Redesigning a nanobody against an archaeal UPF0235 protein, step by step

The target, UPF0235 protein DRJ52_04090 from a Thermoprotei archaeon (possibly one domain of it): MANYLIEDRDGVFLKVMVKSRAKANRIVGVEGDYLVVEIAAPPTAGRANTELLKFLRKELGVSQIAIIRGMRSRDKILFLRDADPAKVREAIEKILGESS

The starting binder, a nanobody of 114 residues: QVQLQESGGGLVQAGGSLRLSCAASGSTSGFLYAGWYRQAPGKQREFVAISYGTSSDYAGSVKGRFTISRDNAKNTVYLQMNSLEPEDTAVYYCNVYVGGKDYWGQGTQVTVSA

Computed backbone of the complex, before any changes:
């Protein structure tokens, strides 16, 4: 069962697979338990990580997001502090064309 | 301020088991997430396991052999290590996020002899 979003009392954990060096920033789909996110930045010197966080803040309407695992990996776990799980799920499903 | 106390390391023969513990002291509201990392001599620190929400993830090299768990009443995170191999030899560090901040233990040595 694919589960890229894990609810927590203090926010939302989000499992992402980053594809760097893309032409544009996009949430593109789901692979396994991971939300696939393309990032228009190289993977070096934390550039892709910085761009990922900036992009997801805007795209998901959240203010506090951090990488809790996978700083040097394409497969990451993020924490969206104080985020409403229902709103985050709805935003992602709308982007992917899925009905909630 | 939170302090971490790691324990449970030591010398064990290949095929053996160890259980690492990492207890947090101080005022806390419980761990948002907790994990284990390790560093072998001459290598970079690498991810081993993490517990977050109701989920856990593991490095591929330890999946099926290691289990992370937490005891929220004791503010303690554990790593059960079974079927140990010489390649598991490293200093193991716990990492916890509590009170808005990441904390790291000082490390505990695990040595697996052939």
């Amino acid at each position: 069962m694919a589960n890229y979003l894990i609810e927590d009392r203090d926010g939302v954990f989000l499992k992402v697979m980053v594809k760097s060096r893309a032409k544009a920033n996009r949430i593109v789909g789901v692979e396994g338990d991971y939300l696939v996110v393309e990032i228009a930045a190289p993977p070096t010197a934390g550039r892709a990580n910085t761009e990922l966080l900036k992009f997801l803040r805007k795209e998901l309407g959240v203010s506090q997001i951090a990488i809790i695992r996978g700083m040097r990996s394409r497969d990451k776990i993020l924490f969206l502090r104080d985020a409403d799980p229902a709103k985050v799920r709805e935003a992602i499903e709308k982007i992917l064309g899925e009905s909630s | 301020q939170v302090q971490l106390q790691e324990s449970g390391g030591g010398l064990v023969q290949a095929g053996g088991s160890l259980r690492l513990s990492c207890a947090a002291s101080g005022s806390t509201s419980g761990f948002l997430y907790a994990g284990w990392y390790r560093q072998a001599p001459g290598k970079q620190r690498e991810f081993v396991a993490i517990s977050y929400g109701t989920s856990s993830d593991y490095a591929g090299s330890v999946k099926g052999r290691f289990t992370i768990s937490r005891d929220n009443a004791k503010n303690t995170v554990y790593l059960q290590m079974n079927s140990l191999e010489p390649e598991d030899t490293a200093v193991y560090y716990c990492n916890v996020y509590v009170g808005g901040k990441d904390y790291w233990g000082q490390g505990t040595q695990v040595t697996v002899s052939a």

The site lies mostly on the target's strands. It offers the hydrophobic side chains of Ile6, Phe13, Ile68, Ile77 and Phe79, along with Asp8, Lys15, Tyr34, Arg69 and Arg81. Loops add Arg9, Asp10 and Arg72. Numbering runs sequentially along each chain and follows no antibody scheme.

At the start, the binder's CDR1 loop rests Leu32 on target Phe13 and Phe79, and Tyr33 on Ile68. In CDR2, Tyr52 lies against target Ile6, Phe13 and Ile77, while Asp57 forms a salt bridge with Lys15. Binder Ile50 and framework residue Phe47 both lean on target Arg69.

All structures and outcomes here are computed predictions, untested by experiment. Each step makes one or more changes to the baseline, meaning the best design so far.

Step 1. Does L32R/Y52A/Y97S reduce binding to the target? Result: Yes, predicted binding drops sharply. The variant has no reliable placement on the target. In the baseline, binder Leu32 and Tyr52 cover the hydrophobic patch around target Phe13, while Tyr97 in CDR3 only grazes Arg81. Putting a charge on that patch and removing a ring from it could both be costly, but the changes cannot be judged separately here.

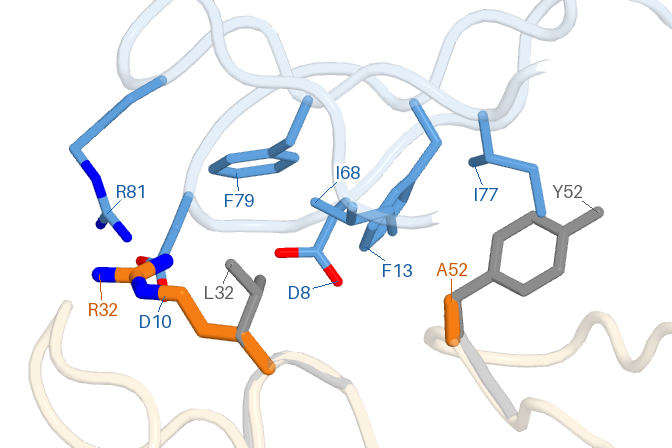
L32R and Y52A laid onto the earlier design's pose near target Phe13, Ile77 and Phe79, with old side chains gray, new ones orange and target residues blue. Dashes in these pictures mark polar contacts in a single prediction; only those that persist from model to model count as bonds in the text.

Step 2. Does binding get worse or better with Y52M? Result: Worse, according to the prediction. The binder's Met52 reaches target Ile6, Phe13 and Ile77, just as tyrosine does, so a lost partner is not the explanation. A flat, rigid ring may simply fill this space better than a flexible chain. The baseline keeps Tyr52.

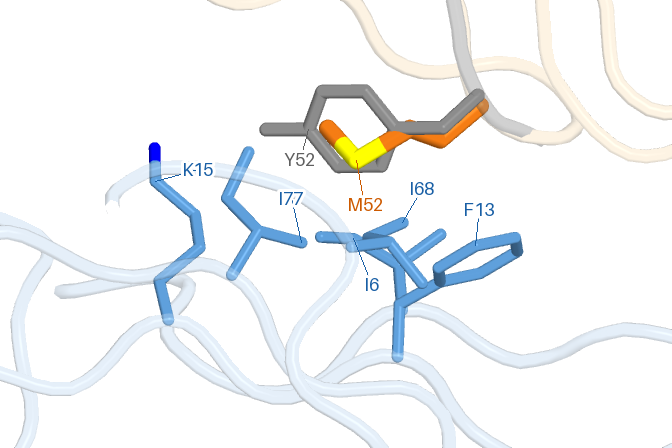
Y52M beside target Ile6, Phe13 and Ile77.

Step 3. If L32F/Y33N were the only difference from the baseline, would binding remain the same? Result: No, it is predicted to fall a long way. No dependable bound arrangement emerges. Phenylalanine may be too bulky where binder Leu32 meets target Phe13 and Phe79, and a small, polar asparagine may cover target Ile68 less well than Tyr33. Either or both could be responsible, and neither is kept.

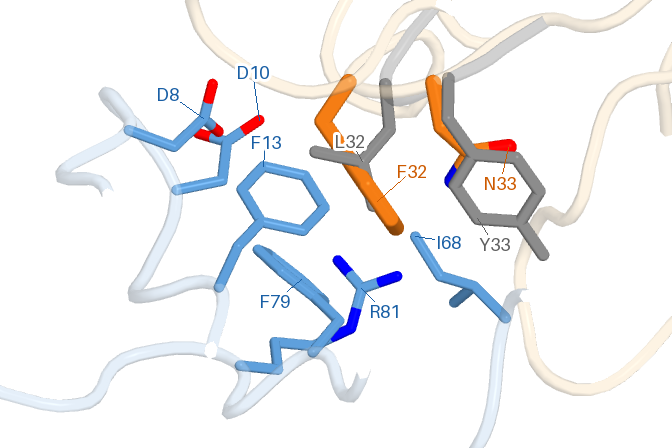
L32F and Y33N with target Phe13, Ile68 and Phe79.

Step 4. Does G30R reduce binding? Result: No, it increases predicted binding. The binder's Gly30, in CDR1, has no lasting contact with the target. Arg30 forms salt bridges with target Asp8 and Asp10 and lies along Arg9. That puts two positive charges close together, but pairing with the aspartates appears to outweigh the repulsion. G30R joins the baseline.

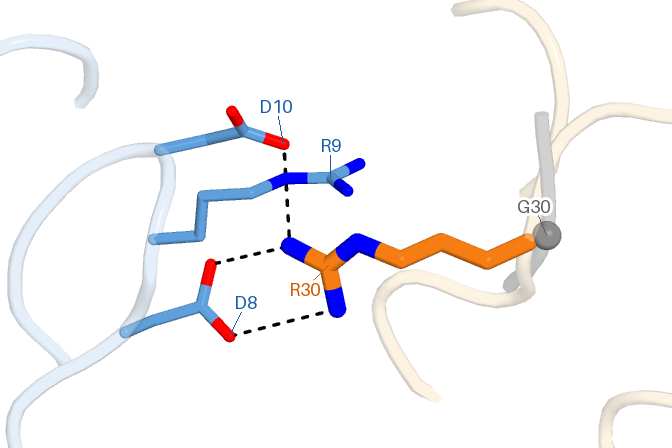
G30R beside target Asp8, Arg9 and Asp10.

Step 5. Is binding worse or better with D57W? Result: Much worse, the prediction says. Binder Asp57 pairs with target Lys15, whereas the tryptophan variant cannot be placed with confidence. The change removes a negative charge near target Lys15 and Arg69 and adds a large ring, so lost attraction and crowding are both plausible causes. Asp57 stays.

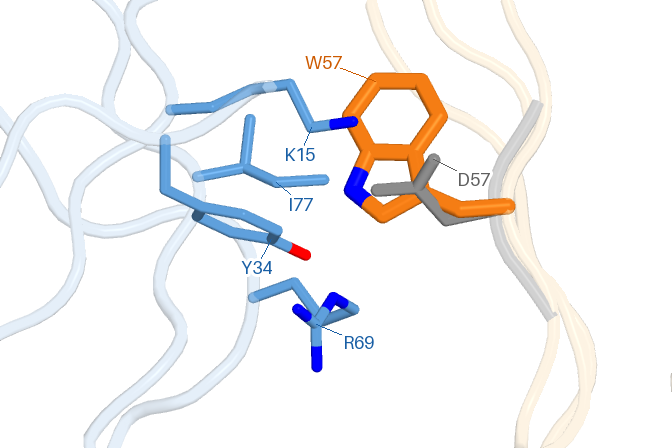
D57W laid onto the earlier design's pose, near target Lys15, Tyr34 and Arg69.

Step 6. With Y52A as the only difference, would binding remain the same? Result: No, it is expected to decrease. The binder's Ala52 still touches target Phe13 but no longer reaches Ile6 or Ile77. Its neighbors adjust: binder Ser55 settles against target Ile6, and binder Asp57 trades its salt bridge with Lys15 for a hydrogen bond to Tyr34. These new contacts apparently cannot make up for the missing ring, and the baseline stands.

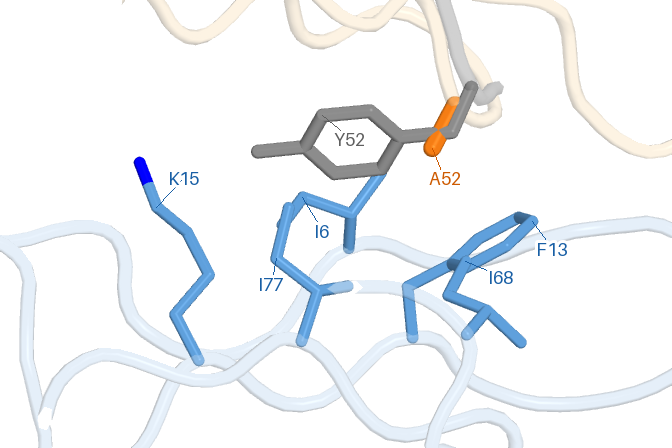
Y52A with target Ile6, Phe13, Lys15 and Ile77.

Step 7. Does Y52N/Y97K reduce binding? Result: Yes, and the predicted loss is large. The bound position becomes uncertain. Asparagine puts a polar amide where binder Tyr52 meets hydrophobic target residues. Binder Tyr97, which in the current baseline hydrogen bonds to target Arg81, gives way to a lysine that could repel that arginine. The blame cannot be divided, and both changes are dropped.

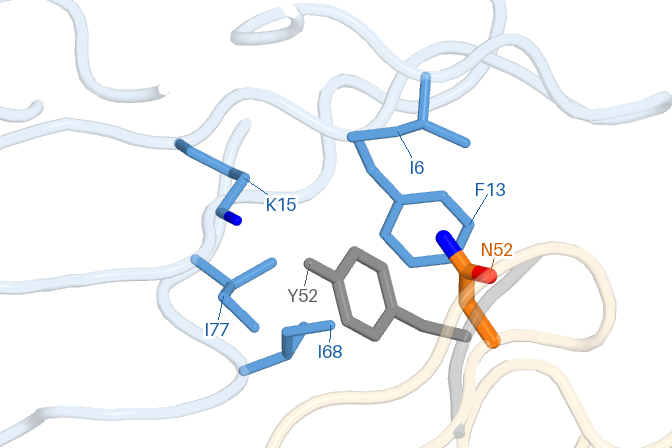
Y52N laid onto the earlier design's pose, near target Ile6, Phe13 and Ile77.

Step 8. Does binding get worse or better with I50F/S55L/Y97D? Result: Far worse, as modelled. There is no trustworthy complex to inspect. In the baseline, binder Ile50 rests on target Arg69, Ser55 brushes Ile6, and Tyr97 bonds to Arg81. The larger side chains at 50 and 55 might crowd CDR2. Aspartate looks like a natural partner for target Arg81, but any benefit it brings does not rescue this combination, which is set aside.

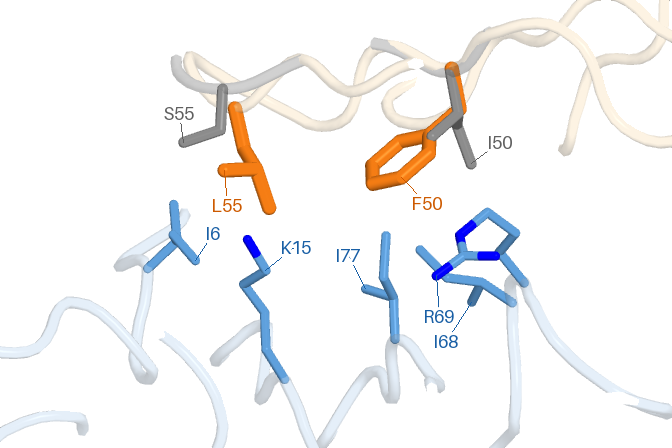
I50F and S55L laid onto the earlier design's pose, near target Ile6 and Arg69.

Step 9. If Y33Q/Y52F/D57E were the only difference, would binding remain the same? Result: No, predicted binding would decline. Each new binder residue keeps its predecessor's partners: Gln33 touches target Ile68, Phe52 meets Ile6, Phe13 and Ile77, and Glu57 pairs with Lys15. Meanwhile binder Tyr97 loses its hydrogen bond to target Arg81 and rests on Ile68. Glutamine may be a poorer cover for Ile68 than a ring, but the contacts do not identify a cause. The baseline is unchanged.

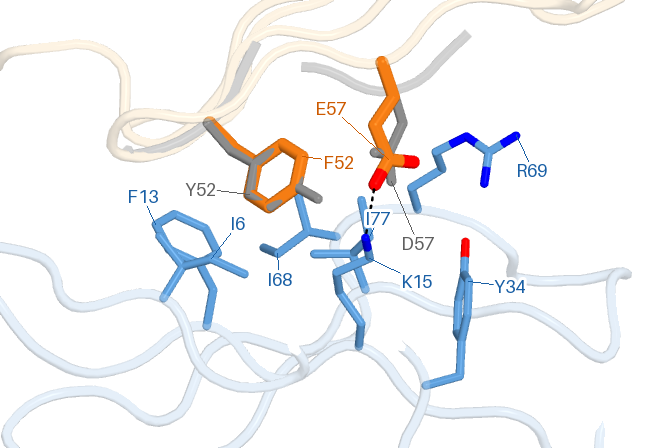
Y52F and D57E with target Ile6, Phe13, Lys15 and Ile77.

Step 10. Does Y52R reduce binding? Result: Yes, severely in the prediction. The variant finds no convincing position on the target. Arginine at binder position 52 would bring a positive charge among target Ile6, Phe13 and Ile77, with Lys15 nearby. That probably explains why it fares worse than the uncharged methionine or alanine, and it is not kept.

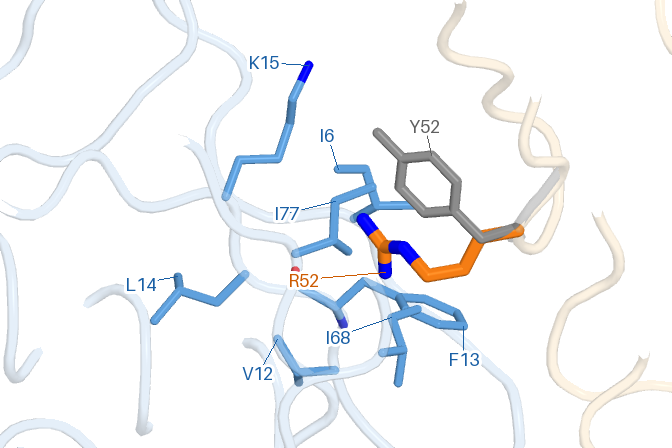
Y52R laid onto the earlier design's pose, near target Ile6, Phe13, Lys15 and Ile77.

Step 11. Is binding worse or better with R30M/Y52M/S55N? Result: It is predicted to be much worse. How this variant would sit on the target is unclear. Binder Met30 cannot form Arg30's salt bridges to target Asp8 and Asp10, and Y52M already carried a cost on its own in step 2. Those losses may add up, while the effect of asparagine at 55, near target Ile6, is unknown. None is carried forward.

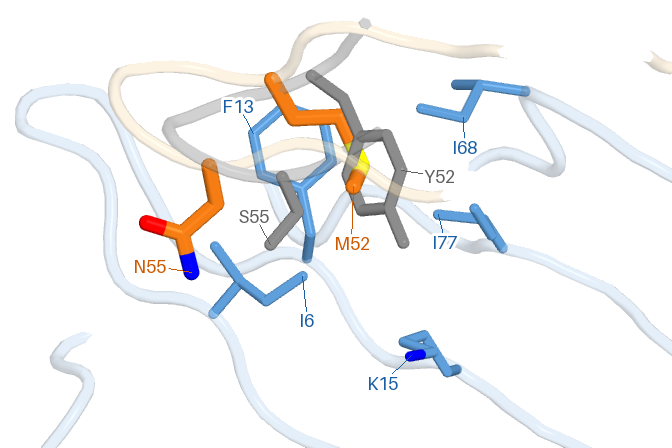
Y52M and S55N with target Ile6, Phe13 and Ile77.

Step 12. With Y52F/Y97N as the only difference, would binding remain the same? Result: No, it is predicted to increase. Binder Phe52 keeps the contacts with target Ile6, Phe13 and Ile77 and adds Lys15. Binder Asp57 switches its salt bridge from target Lys15 to Arg69, and Asn97 gives up the hydrogen bond to Arg81 without finding a steady partner. A ring without a hydroxyl may suit the hydrophobic patch, but Y52F was also part of the losing variant in step 9, so the credit belongs to the pair. Both changes enter the baseline.

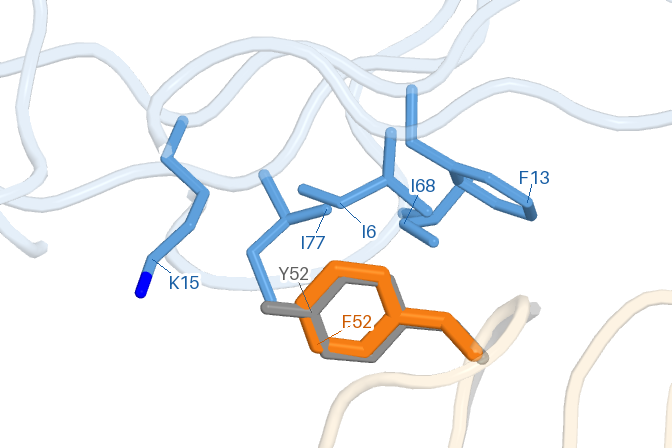
Y52F beside target Ile6, Phe13, Lys15 and Ile77.

Step 13. Does R30K/G53A reduce binding? Result: Yes, computed binding falls steeply. Binder Lys30 stays against the like-charged target Arg9 but loses the salt bridges to Asp8 and Asp10. Binder Ala53 skims target Asp8 where glycine skimmed Ile6 and Phe13, and Phe52 loses touch with Lys15. Arginine's broad, forked tip may span the aspartates in a way lysine cannot, although the added methyl at 53 could also disturb CDR2. Arg30 and Gly53 stay.

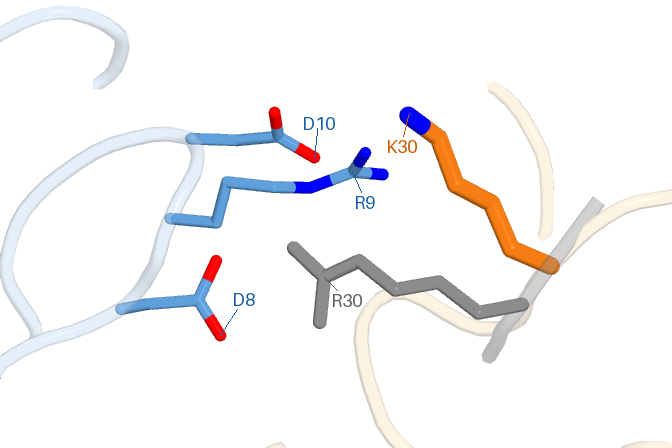
R30K beside target Asp8, Arg9 and Asp10.

Step 14. Does binding get worse or better with Y33F? Result: Most likely neither, as predicted binding is about the same. Binder Phe33 rests on target Ile68 just as tyrosine does, which suggests that the ring makes the contact and the hydroxyl adds little. With no clear gain, the baseline keeps Tyr33.

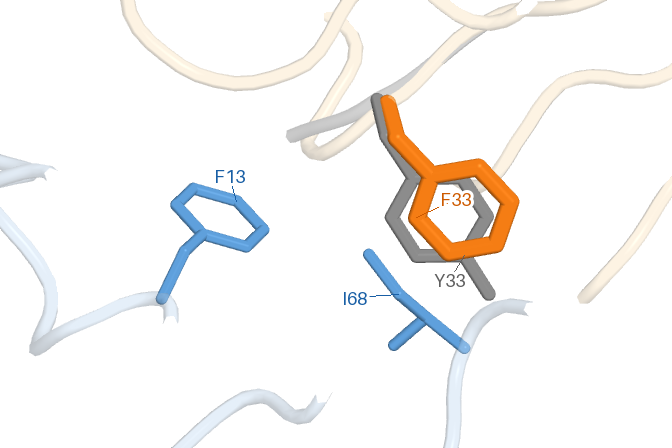
Y33F with target Phe13 and Ile68.

Step 15. If T54R/G100K/D102N were the only difference, would binding remain the same? Result: No, it is expected to rise. In CDR3, binder Lys100 lies against target Arg81, which glycine hardly reached. Binder Arg54, like the threonine before it, only grazes target Ile6, though its neighbor Ser55 now rests on that residue. Position 102 has no steady contact before or after. The added packing may help, but Lys100 also brings like charges together, so the contacts explain the gain only in part. All three changes join the baseline as a set.

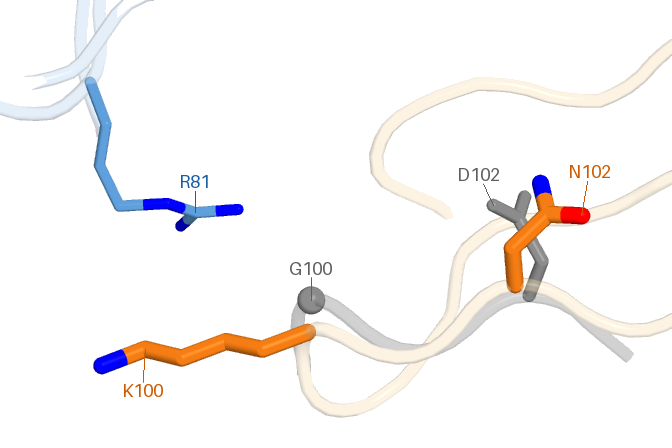
G100K and D102N with target Arg81.

Step 16. Does D57E reduce binding? Result: No, predicted binding holds at about the same level. Binder Glu57 keeps the salt bridge to target Arg69 and the hydrogen bond to Tyr34 that aspartate now makes, and its longer chain also touches Lys15 and Ile77. The extra contact brings no clear benefit, suggesting that the acidic group matters more than its reach. Asp57 stays.

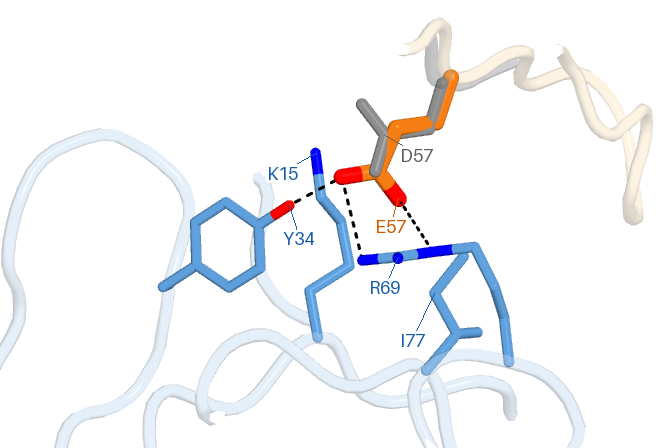
D57E among target Lys15, Tyr34, Arg69 and Ile77.

The best design overall comes from step 15 and carries G30R/Y52F/T54R/Y97N/G100K/D102N. It is predicted to bind far better than the starting nanobody, and its interface is modelled with confidence.

The final sequence: QVQLQESGGGLVQAGGSLRLSCAASGSTSRFLYAGWYRQAPGKQREFVAISFGRSSDYAGSVKGRFTISRDNAKNTVYLQMNSLEPEDTAVYYCNVNVGKKNYWGQGTQVTVSA

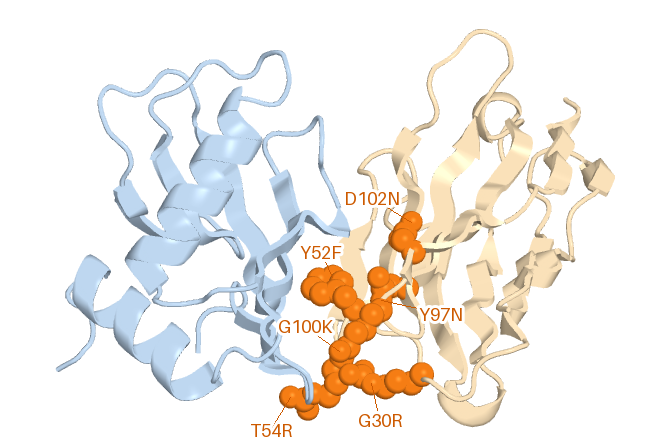
The whole final complex, with the target pale blue, the binder pale orange and the side chains that differ from the start as orange spheres.

So what does this target want from a binder? The predictions favor an aromatic ring at binder position 52, over target Ile6, Phe13 and Ile77, with a charged partner on either side. One is arginine at binder position 30, reaching target Asp8 and Asp10, the only change that improves predicted binding when made alone. The other is an acid at 57, either aspartate or glutamate, facing target Lys15 and Arg69.

Around these, the best design keeps Leu32 on target Phe13 and Phe79, Phe47 and Ile50 on target Arg69, and a ring at 33 on target Ile68, where tyrosine and phenylalanine do about equally well. Asn97, Arg54, Lys100 and Asn102 are supported only as parts of combinations.

The predictions argue against a small, flexible or positively charged side chain at binder position 52, and against tryptophan at 57. Replacing Arg30, Leu32, Ile50 or Gly53 also looks risky, though that evidence comes from variants with several changes at once.